# Reading an antibody interface on an XRE family regulator, one mutation at a time

The target is an XRE family transcriptional regulator from Eubacteriales, and the sequence shown may be one domain of it. Proteins of this family typically bind DNA through a helix-turn-helix fold.

Target sequence: MPFVEADVKREIEEERGNDPKFRKAWGRRQTKENMSPKGSSFDDFLKEIYQDPKFRDLWYDLAADKDIASAIINERNEKDLSLKQFAKKVGISKKKLVKICEMGNNPSLNQLKKIAKGMDKVLKVEFVSKDEFDKKVMER

The binder is an antibody Fv, a heavy-chain variable domain paired with a light-chain one.

Starting binder: VH: EVQLVESGGGLVQPGGSLRLSCAASGFTFGNAWIHWVRQSPGKGLEWVARINPNSGVKRYADSVKGRFTISADTSKNTAYLQMNSLRAEDTAIYYCSRELIYVHSKLDYWGQGTLVTVSS VL: DIQMTQSPILLSASVGDRVTITCRASQDIDDELAWYQQRTNGSPRLLIYSADKLESGVPSRFSGSRSGTDFTLTISSLQPEDIADYYCQQYDSDLYTFGAGTKVEIK

The two are predicted to dock like this:
């Protein structure tokens, strides 16, 4: 099976949540699981591990990264664009977009504005309370 | 679990028609592009067509353009391949496969295949 | 229009051997290449994507590499369950071209 929940719990407990290799592997999993039906086994796992404050901190830290990846994937789906075609449309290399979507590289604000312009959209940044954010996780 | 199940294969005469189905489950159908890939002893694996069920955009291999039509019914989580004007060289096992709209392009799940035999 | 030249067509090796299969693209395809395994009477199974990335659930003895337009699938220590046909596939164009395949067998 493609997912081993015990490995994630062990990495968090051993305080390797900030390790770049772990974050990239986790980011790949999260991006893939955002395509899963609501109420999936991933949602059940997420709600369980979310009780660990170390995991919540990781989830908070990656929140914007997940939103950026999802926005890019959704735009590609809506416009029937390969990643190569999307890269050309927004003027960001395919290699750089891969790193952004897999949470292996923090894009600059200017790069995010460029991506937004290429999508004919406006980049708007919002800061939300942890209580509001946690509530939405538990409603998954 | 992700599942793709092909059906509708069978024996047909040259010039005939056949409709294949690919029933999908275990993922959000609109988040993936659905492909048909066929396999024959003479040509190995050959990509045939794909559809984006969300946008309705379709792509075809040159060898089947004008003869085959891919479609999708999102209410049934099913893709179809309408095959018309069939030729002997269309004889193959037809697989459907999933490409998630994901950072890396990949056909990560494949069905079991359905056999189409075009013979006089 | 992109052709994938796969070699060898047939590969016989012993259990434990290091096995190497090659695909050459007729033009630059960046890293947009995947490798598939197909056992007898089975469906294709994704092993490697983006030239060198291991699919989840695939044994770590499988690896992929790229040098220009030459792509390599390596099995570091061949196992009996690795008897199969292996295919490369490019996706740099909308047409998704496959190599002709390599049959791997145990001698």
């Amino acid at each position: 099976m493609p997912f081993v929940e015990a490995d994630v719990k062990r990495e968090i407990e051993e305080e390797r949540g900030n390790d770049p290799k772990f974050r990239k592997a986790w980011g790949r999993r999260q991006t893939k699981e955002n395509m899963s039906p609501k109420g999936s086994s991933f949602d059940d796992f997420l709600k369980e591990i979310y009780q660990d404050p170390k995991f919540r901190d990781l989830w908070y830290d990656l929140a914007a990264d997940k939103d950026i990846a999802s926005a890019i994937i959704n735009e590609r789906n809506e416009k029937d664009l390969s990643l190569k075609q999307f890269a050309k449309k927004v003027g960001i290399s395919k290699k750089k977009l891969v790193k952004i979507c897999e949470m292996g590289n923090n894009p600059s604000l200017n790069q995010l504005k460029k991506i937004a312009k290429g999508m004919d959209k406006v980049l708007k940044v919002e800061f939300v309370s942890k209580d509001e954010f946690d509530k939405k996780v538990m409603e998954r | 679990e992700v599942q793709l199940v092909e059906s509708g294969g069978g024996l047909v005469q040259p010039g005939g028609s056949l409709r294949l189905s690919c029933a999908a489950s275990g993922f959000t159908f609109g988040n993936a592009w659905i492909h048909w890939v066929r396999q024959s002893p003479g040509k190995g694996l050959e990509w045939v067509a794909r559809i984006n069920p969300n946008s309705g955009v379709k792509r075809y291999a040159d060898s089947v353009k004008g003869r085959f039509t891919i479609s999708a019914d999102t209410s049934k989580n099913t893709a179809y391949l309408q095959m018309n004007s069939l030729r002997a060289e269309d004889t193959a096992i037809y697989y459907c496969s999933r490409e998630l709209i994901y950072v890396h392009s990949k056909l990560d799940y494949w069905g079991q295949g359905t056999l189409v035999t075009v013979s006089s | 229009d992109i052709q994938m030249t796969q070699s060898p067509i047939l590969l016989s090796a012993s259990v434990g051997d290091r096995v190497t299969i090659t695909c050459r693209a007729s033009q630059d395809i960046d890293d947009e290449l995947a490798w598939y395994q197909q056992r007898t009477n089975g469906s294709p199974r994704l092993l490697i994507y983006s030239a060198d990335k291991l699919e989840s659930g695939v044994p770590s003895r499988f690896s992929g590499s790229r040098s220009g337009t030459d792509f390599t699938l390596t099995i570091s220590s061949l196992q009996p369950e690795d008897i199969a046909d292996y295919y490369c596939q490019q996706y740099d164009s909308d047409l998704y071209t496959f190599g002709a395949g390599t049959k791997v067998e145990i001698k």

Every structure and every binding outcome here comes from a computer model; nothing was measured at the bench.

Binder residues carry the prefix H: or L: for their chain, and residues without a prefix belong to the target. Numbering simply counts along each chain, so it won't match standard antibody schemes.

The site is a patchwork of helices and loops. M35 sits in a loop near one end, with N77, D80 and L81 further along. V98, C101 and E102 lie on a helix, and the lysines K84 and K94 add positive charge. In the starting model, CDR-H1 lies near M35 and D80, and CDR-H2 faces N77 and D80, where H:R50 and H:R59 form salt bridges with D80. CDR-H3 runs from K32 and M35 across to V98 and E102. On the light chain, H:R50's acidic counterparts L:D30, L:D31 and L:E32 pair with K94, and L:D92 pairs with K84.

Each round below changes one or two residues of the running best, the strongest design so far by prediction.

## H:F27M

Does H:F27M, in CDR-H1, leave the binding affinity of the starting design intact? Yes, predicted affinity is essentially unchanged, and the start remains the running best. H:F27 only grazes P37, and the methionine only grazes M35. Nearby, H:T28 loses its hydrogen bonds to M35, and L:S56 loses its contact with P2. A likely reason for the flat result is that one nonpolar side chain replaces another where little contact was at stake, though the contacts don't show why the neighbouring losses cost so little.

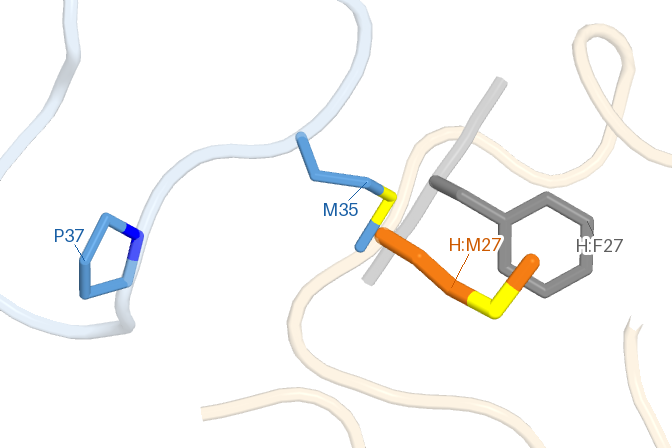
Close-up of H:F27M with M35 and P37; the old side chain is gray, the new one orange and the target's residues blue. These views use one predicted model apiece and draw its polar contacts as dashes; only those that persist from model to model count as bonds in the text.

## H:F27V

Before I put H:F27V on the order sheet, tell me: does it hurt binding to the target? No, it's predicted to be essentially neutral, and the start stays in place. Valine is smaller than phenylalanine and has no steady target contact in the model. The same H:T28 and L:S56 contacts disappear as with methionine. Since phenylalanine was hardly engaged to begin with, losing its bulk probably removes little.

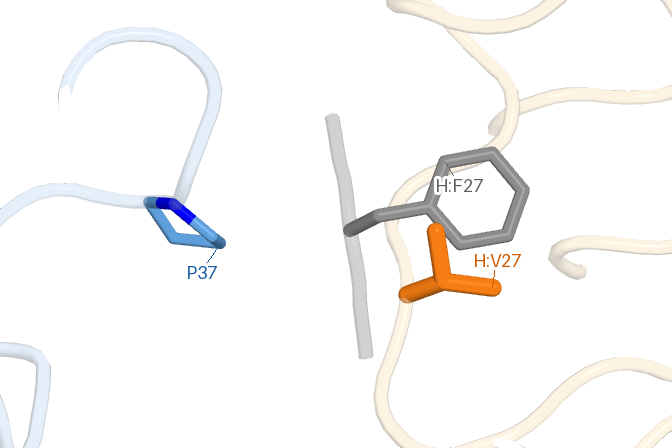
Close-up of H:F27V with P37 of the target.

## H:G26I and H:R59Y

Is the pair H:G26I and H:R59Y, in CDR-H1 and CDR-H2, expected to be affinity-enhancing or affinity-reducing? Expected to be neither, so the starting design is still the one to beat. Isoleucine at H:26 touches P37 as lightly as glycine did. At H:59 the change is larger: arginine's salt bridge with D80 goes, and tyrosine finds no steady partner. H:R50 also loses its salt bridge with D80, H:W33 its packing there, and H:T28 its backbone pairing with M35, while H:Y102 gains packing on I73. The contacts alone don't explain why so many losses leave the prediction level, and the two mutations can't be separated.

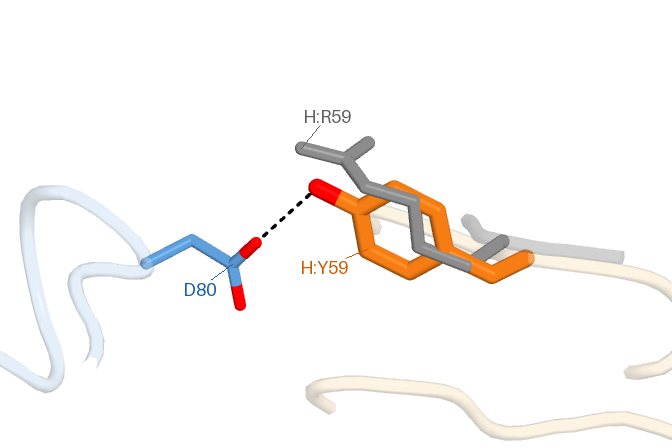
Close-up of H:R59Y with D80 of the target.

## H:H104Y

Does H:H104Y, in CDR-H3, leave the binding affinity intact? No, predicted affinity actually increases, and this design becomes the new running best. The histidine packs on V98 and hydrogen-bonds to E102. Tyrosine keeps both contacts and also packs on E102, while H:I101 gives up its packing on I73. A plausible reason is that tyrosine offers a larger aromatic surface for V98 and still has a polar group for E102.

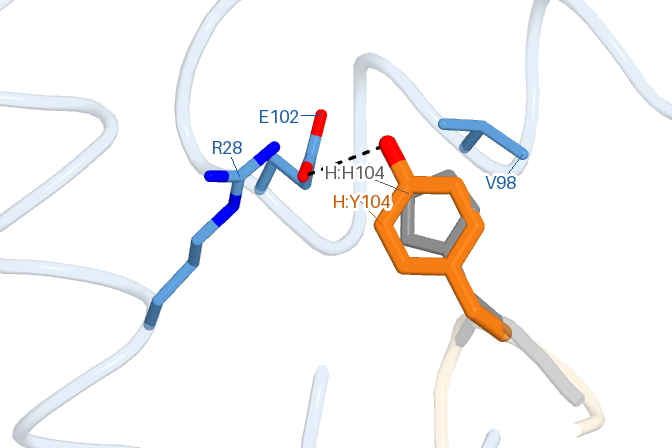
Close-up of H:H104Y with R28, V98 and E102.

## H:N54D and L:D92E

From here on, H:Y104 is part of the design. Before I put H:N54D and L:D92E on the order sheet, tell me: do they hurt binding to the target? Yes, predicted binding suffers badly, and the running best is kept. In that design H:N54, in CDR-H2, packs on N77, and L:D92, in CDR-L3, forms a salt bridge with K84. With both mutations in place the model no longer settles on a trustworthy arrangement, so there are no new contacts to interpret. One possible factor is that H:N54D puts a negative charge near the acidic E78. L:D92E keeps its charge but lengthens the side chain, and nothing here shows which mutation does the damage.

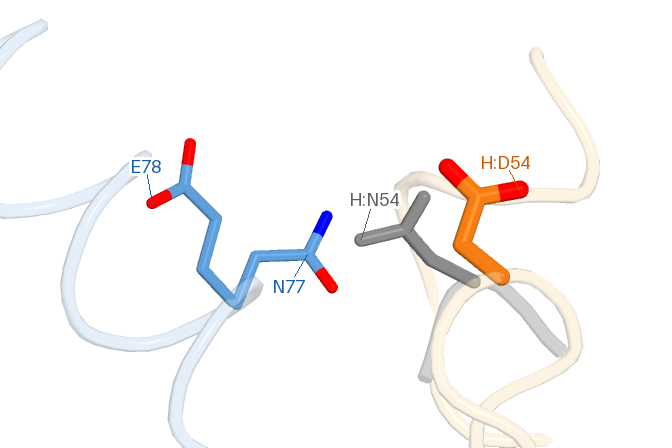
Close-up of H:N54D, laid onto the earlier design's pose, with N77 and E78.

## H:S55G and H:V103T

Is the pair H:S55G and H:V103T, in CDR-H2 and CDR-H3, expected to be affinity-enhancing or affinity-reducing? Expected to be reducing, so neither is carried forward. H:S55 lightly touches N77, E78 and D80, and glycine loses even that. H:V103 packs on V98 and C101, and threonine packs on the same two residues. Nearby, the hydrogen bond from H:N52 to the N77 side chain is lost. Threonine is more polar than valine, which may suit this mostly nonpolar patch less well, but the drop belongs to the pair.

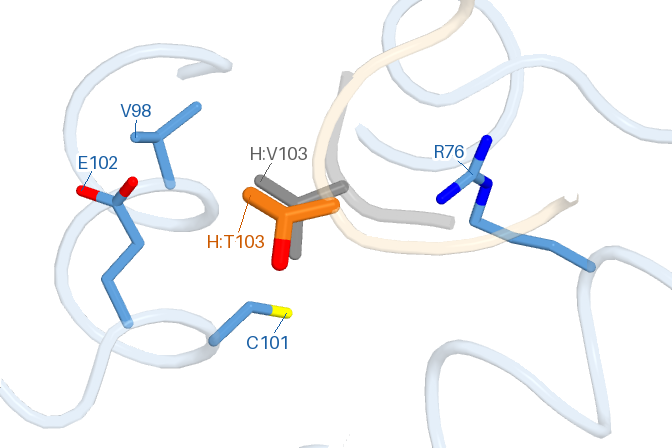
Close-up of H:V103T with R76, V98, C101 and E102.

## H:W33Q

Does H:W33Q, in CDR-H1, leave the binding affinity intact? Yes, it's predicted to hold steady, and the running best does not change. The tryptophan packs on D80 and L81 and hydrogen-bonds to D80, whereas glutamine only brushes D80. That is a lot of lost contact for no predicted penalty. Perhaps the big aromatic ring was a poor match for an acidic neighbour, so that giving it up costs little.

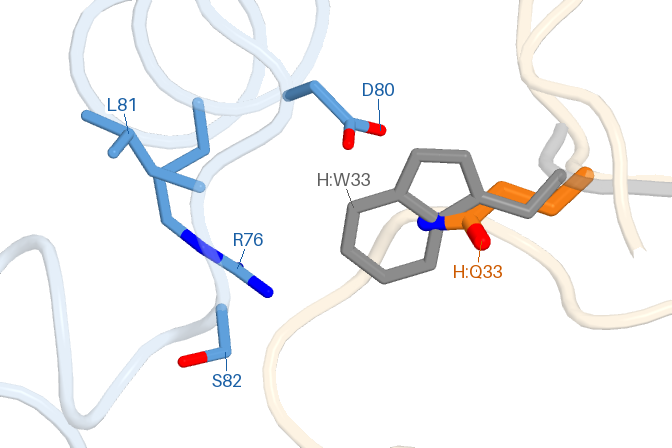
Close-up of H:W33Q with R76, D80, L81 and S82.

## H:G26D and H:Y104F

Before I put H:G26D and H:Y104F on the order sheet, tell me: do they hurt binding to the target? Yes, binding is predicted to suffer, and H:Y104 stays. Phenylalanine still packs on V98 and E102, but the hydrogen bond to E102 is gone. Position H:26 has no steady target contact before or after. Phenylalanine lacks tyrosine's hydroxyl, so an unmet polar partner at E102 is a reasonable explanation, although H:G26D was never tried alone.

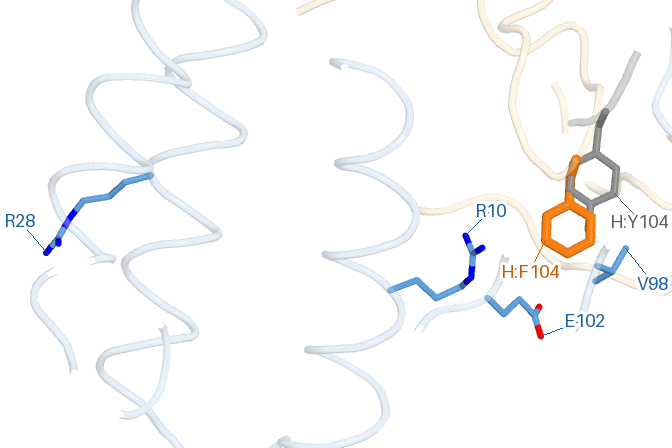
Close-up of H:Y104F with R10, R28, V98 and E102.

## H:S55Q and H:Y102H

Is the pair H:S55Q and H:Y102H, in CDR-H2 and CDR-H3, expected to be affinity-enhancing or affinity-reducing? Expected to be reducing, and by a wide margin, so the running best holds. Before the change, H:S55 makes light contact with N77, E78 and D80, while H:Y102 packs on T31 and I73 and its backbone hydrogen-bonds to R76. Afterwards the model has no dependable placement for the binder, so the new side chains can't be read. Glutamine is much larger than serine and may crowd its surroundings, but this round alone can't assign the blame.

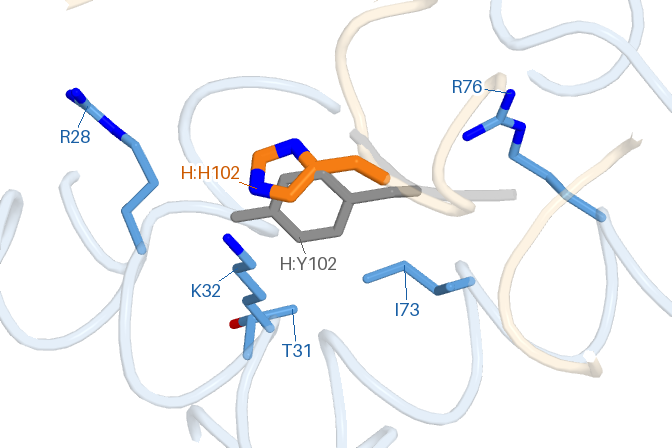
Close-up of H:Y102H with R28, T31, K32, I73 and R76.

## H:N52Q and L:D92E

Does the pair H:N52Q and L:D92E, in CDR-H2 and CDR-L3, leave the binding affinity intact? No, predicted affinity drops sharply, and the running best survives unchanged. H:N52 hydrogen-bonds to N77, both backbone and side chain, and to D80, while L:D92 holds its salt bridge with K84. The mutated pair again leaves the model without a reliable pose. Both replacements keep the chemistry and add length, so a loss of fit is possible. L:D92E was also present in the earlier collapse with H:N54D, which makes it a suspect, not a proven cause.

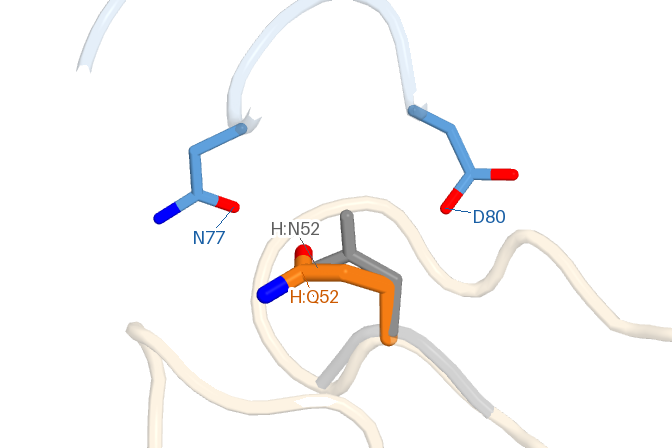
Close-up of H:N52Q, laid onto the earlier design's pose, with N77 and D80.

## H:Y102H

Before I put H:Y102H on the order sheet by itself, tell me: does it hurt binding to the target? No, it's predicted to be essentially neutral, and the running best keeps its tyrosine. Histidine loses the packing on T31 and I73, but the backbone hydrogen bond to R76 remains. H:V103 gains packing on L83, while H:W33 loses its packing on D80. The retained backbone bond, which doesn't depend on the side chain, may help explain the tolerance. The result also suggests that the earlier collapse needed H:S55Q, alone or in combination.

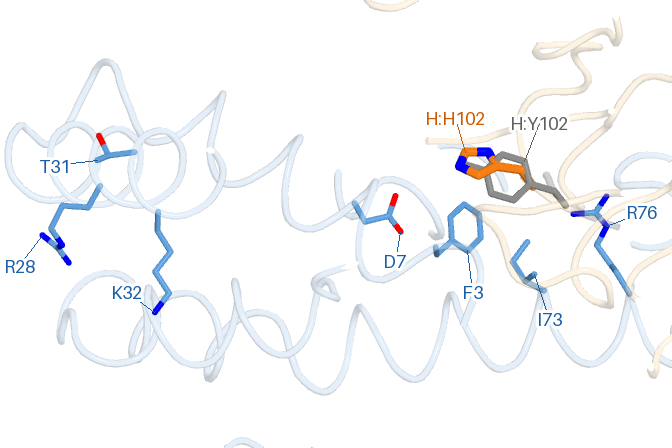
Close-up of H:Y102H with F3, D7, R28, T31, K32, I73 and R76.

## H:N31L

Is H:N31L, in CDR-H1, expected to be affinity-enhancing or affinity-reducing? Expected to be neither, so the running best stands. Asparagine packs on M35, and so does leucine. A nonpolar side chain should suit methionine, but the model shows the same contact and no new one, which may be why nothing shifts.

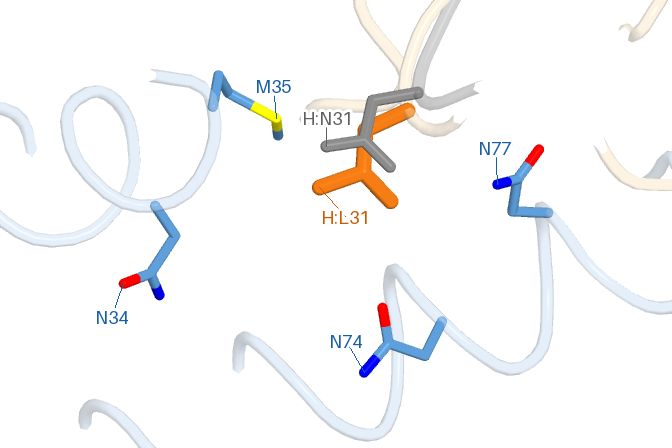
Close-up of H:N31L with N34, M35, N74 and N77.

## H:V57M and L:S56K

Does the pair H:V57M and L:S56K, both in second CDR loops, leave the binding affinity intact? Yes, the prediction is for no real change, and neither mutation is carried forward. H:V57 packs on D80, and methionine does the same. L:S56 lightly touches M1 and P2, while lysine packs on M1. Swapping one nonpolar side chain for another at H:57 preserves the contact, and the extra reach of lysine brings no visible benefit.

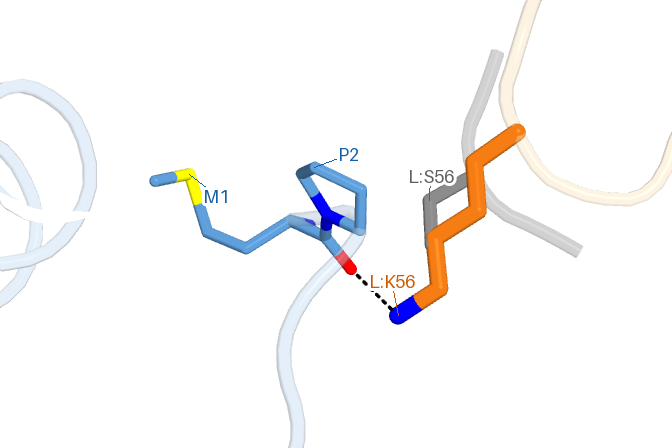
Close-up of L:S56K with M1 and P2.

## H:I101N

Before I put H:I101N on the order sheet, tell me: does it hurt binding to the target? Yes, binding is predicted to suffer, and the isoleucine, in CDR-H3, is retained. H:I101 packs on R76 and N77. Asparagine swaps that packing for hydrogen bonds to R76 and to the backbone of L81, while H:N52 loses its bond to the N77 side chain. The likeliest reading is that the new polar contacts don't make up for the lost nonpolar bulk.

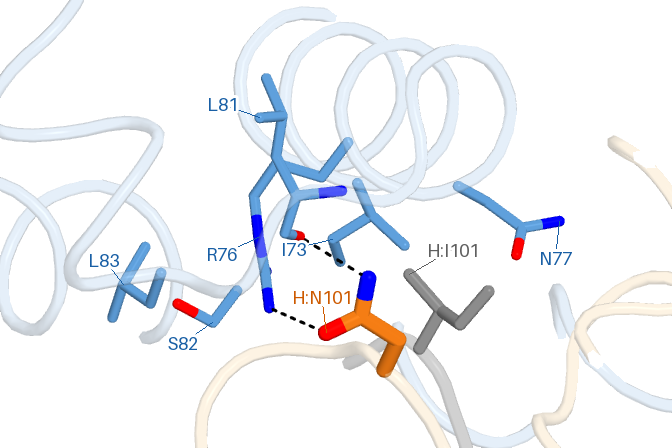
Close-up of H:I101N with I73, R76, N77, L81, S82 and L83.

## H:W33R and L:D94Y

Is the pair H:W33R and L:D94Y, in CDR-H1 and CDR-L3, expected to be affinity-enhancing or affinity-reducing? Expected to be enhancing, and both mutations join the running best. H:W33 packs on D80 and L81 and hydrogen-bonds to D80. Arginine replaces all of that with a salt bridge to D80, and H:N52 gains packing on the same residue. L:D94 barely touches Q85, and tyrosine has no steady contact. Opposite charges meeting at D80 offer a natural explanation, but L:D94Y was never tested alone and may contribute.

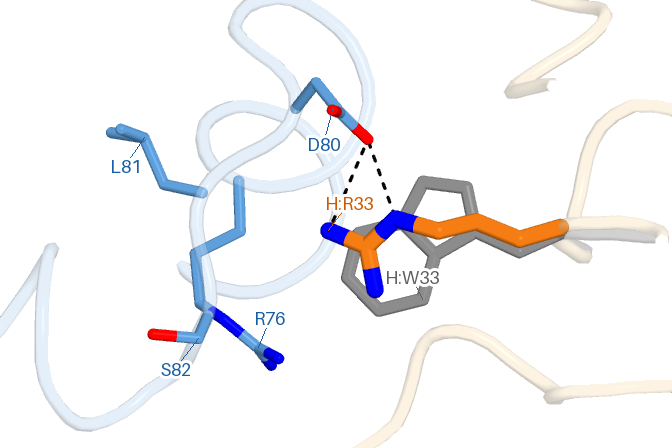
Close-up of H:W33R with R76, D80, L81 and S82.

## The finished design

The overall best carries H:H104Y, H:W33R and L:D94Y. Its predicted affinity is far better than the starting design's, and its modelled interface earns moderate confidence.

Final binder: VH: EVQLVESGGGLVQPGGSLRLSCAASGFTFGNARIHWVRQSPGKGLEWVARINPNSGVKRYADSVKGRFTISADTSKNTAYLQMNSLRAEDTAIYYCSRELIYVYSKLDYWGQGTLVTVSS VL: DIQMTQSPILLSASVGDRVTITCRASQDIDDELAWYQQRTNGSPRLLIYSADKLESGVPSRFSGSRSGTDFTLTISSLQPEDIADYYCQQYDSYLYTFGAGTKVEIK

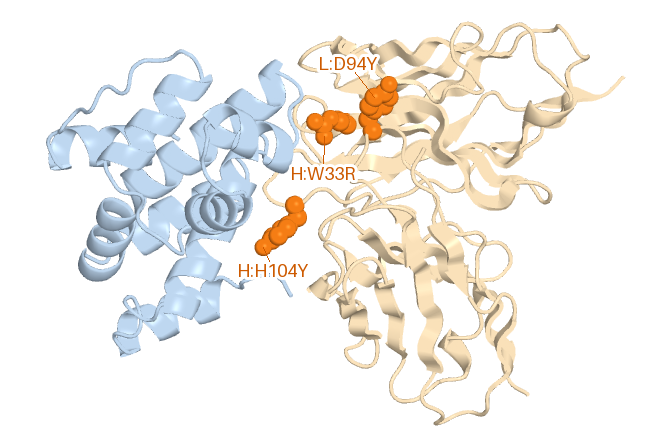
The whole final complex, target pale blue and binder pale orange, with the side chains that differ from the start shown as orange spheres.

## What this target wants from a binder

The predictions favor a binder that matches charge at D80. H:R33 and H:R50 both form salt bridges there in the final model. Glutamine at H:33 was merely tolerated, and arginine came with L:D94Y, so its share of the gain is uncertain. Losing H:R59 did no predicted harm alongside H:G26I, so not every arginine near D80 appears essential.

At H:104, they favor an aromatic side chain with a polar group, able to pack on V98 and bond to E102. Tyrosine beat histidine outright. Phenylalanine did worse, though with H:G26D beside it. At H:101, keep nonpolar bulk, since asparagine lowered predicted binding despite new hydrogen bonds. At H:103, valine is the safer choice, because threonine appeared only in a losing pair.

Around N77, be conservative. H:N52 and H:N54 contact it directly, and changes to either, each paired with L:D92E, ended in collapse. Keep L:D92 opposite K84 as well, until its longer replacement is tested alone. H:S55 deserves similar care: glycine and glutamine both appeared in losing pairs, and the glutamine pair collapsed although H:Y102H alone was neutral. The acids L:D30, L:D31 and L:E32 suit the positive K94 and were never varied, so leaving them alone is sensible.

There is freedom elsewhere. H:27, H:31 and H:102 accepted the single changes tried, and H:57 and L:56 accepted theirs together, all without predicted gain. What to avoid is extra length or negative charge beside N77 and E78, polar substitution at H:101, and giving up the polar partner for E102.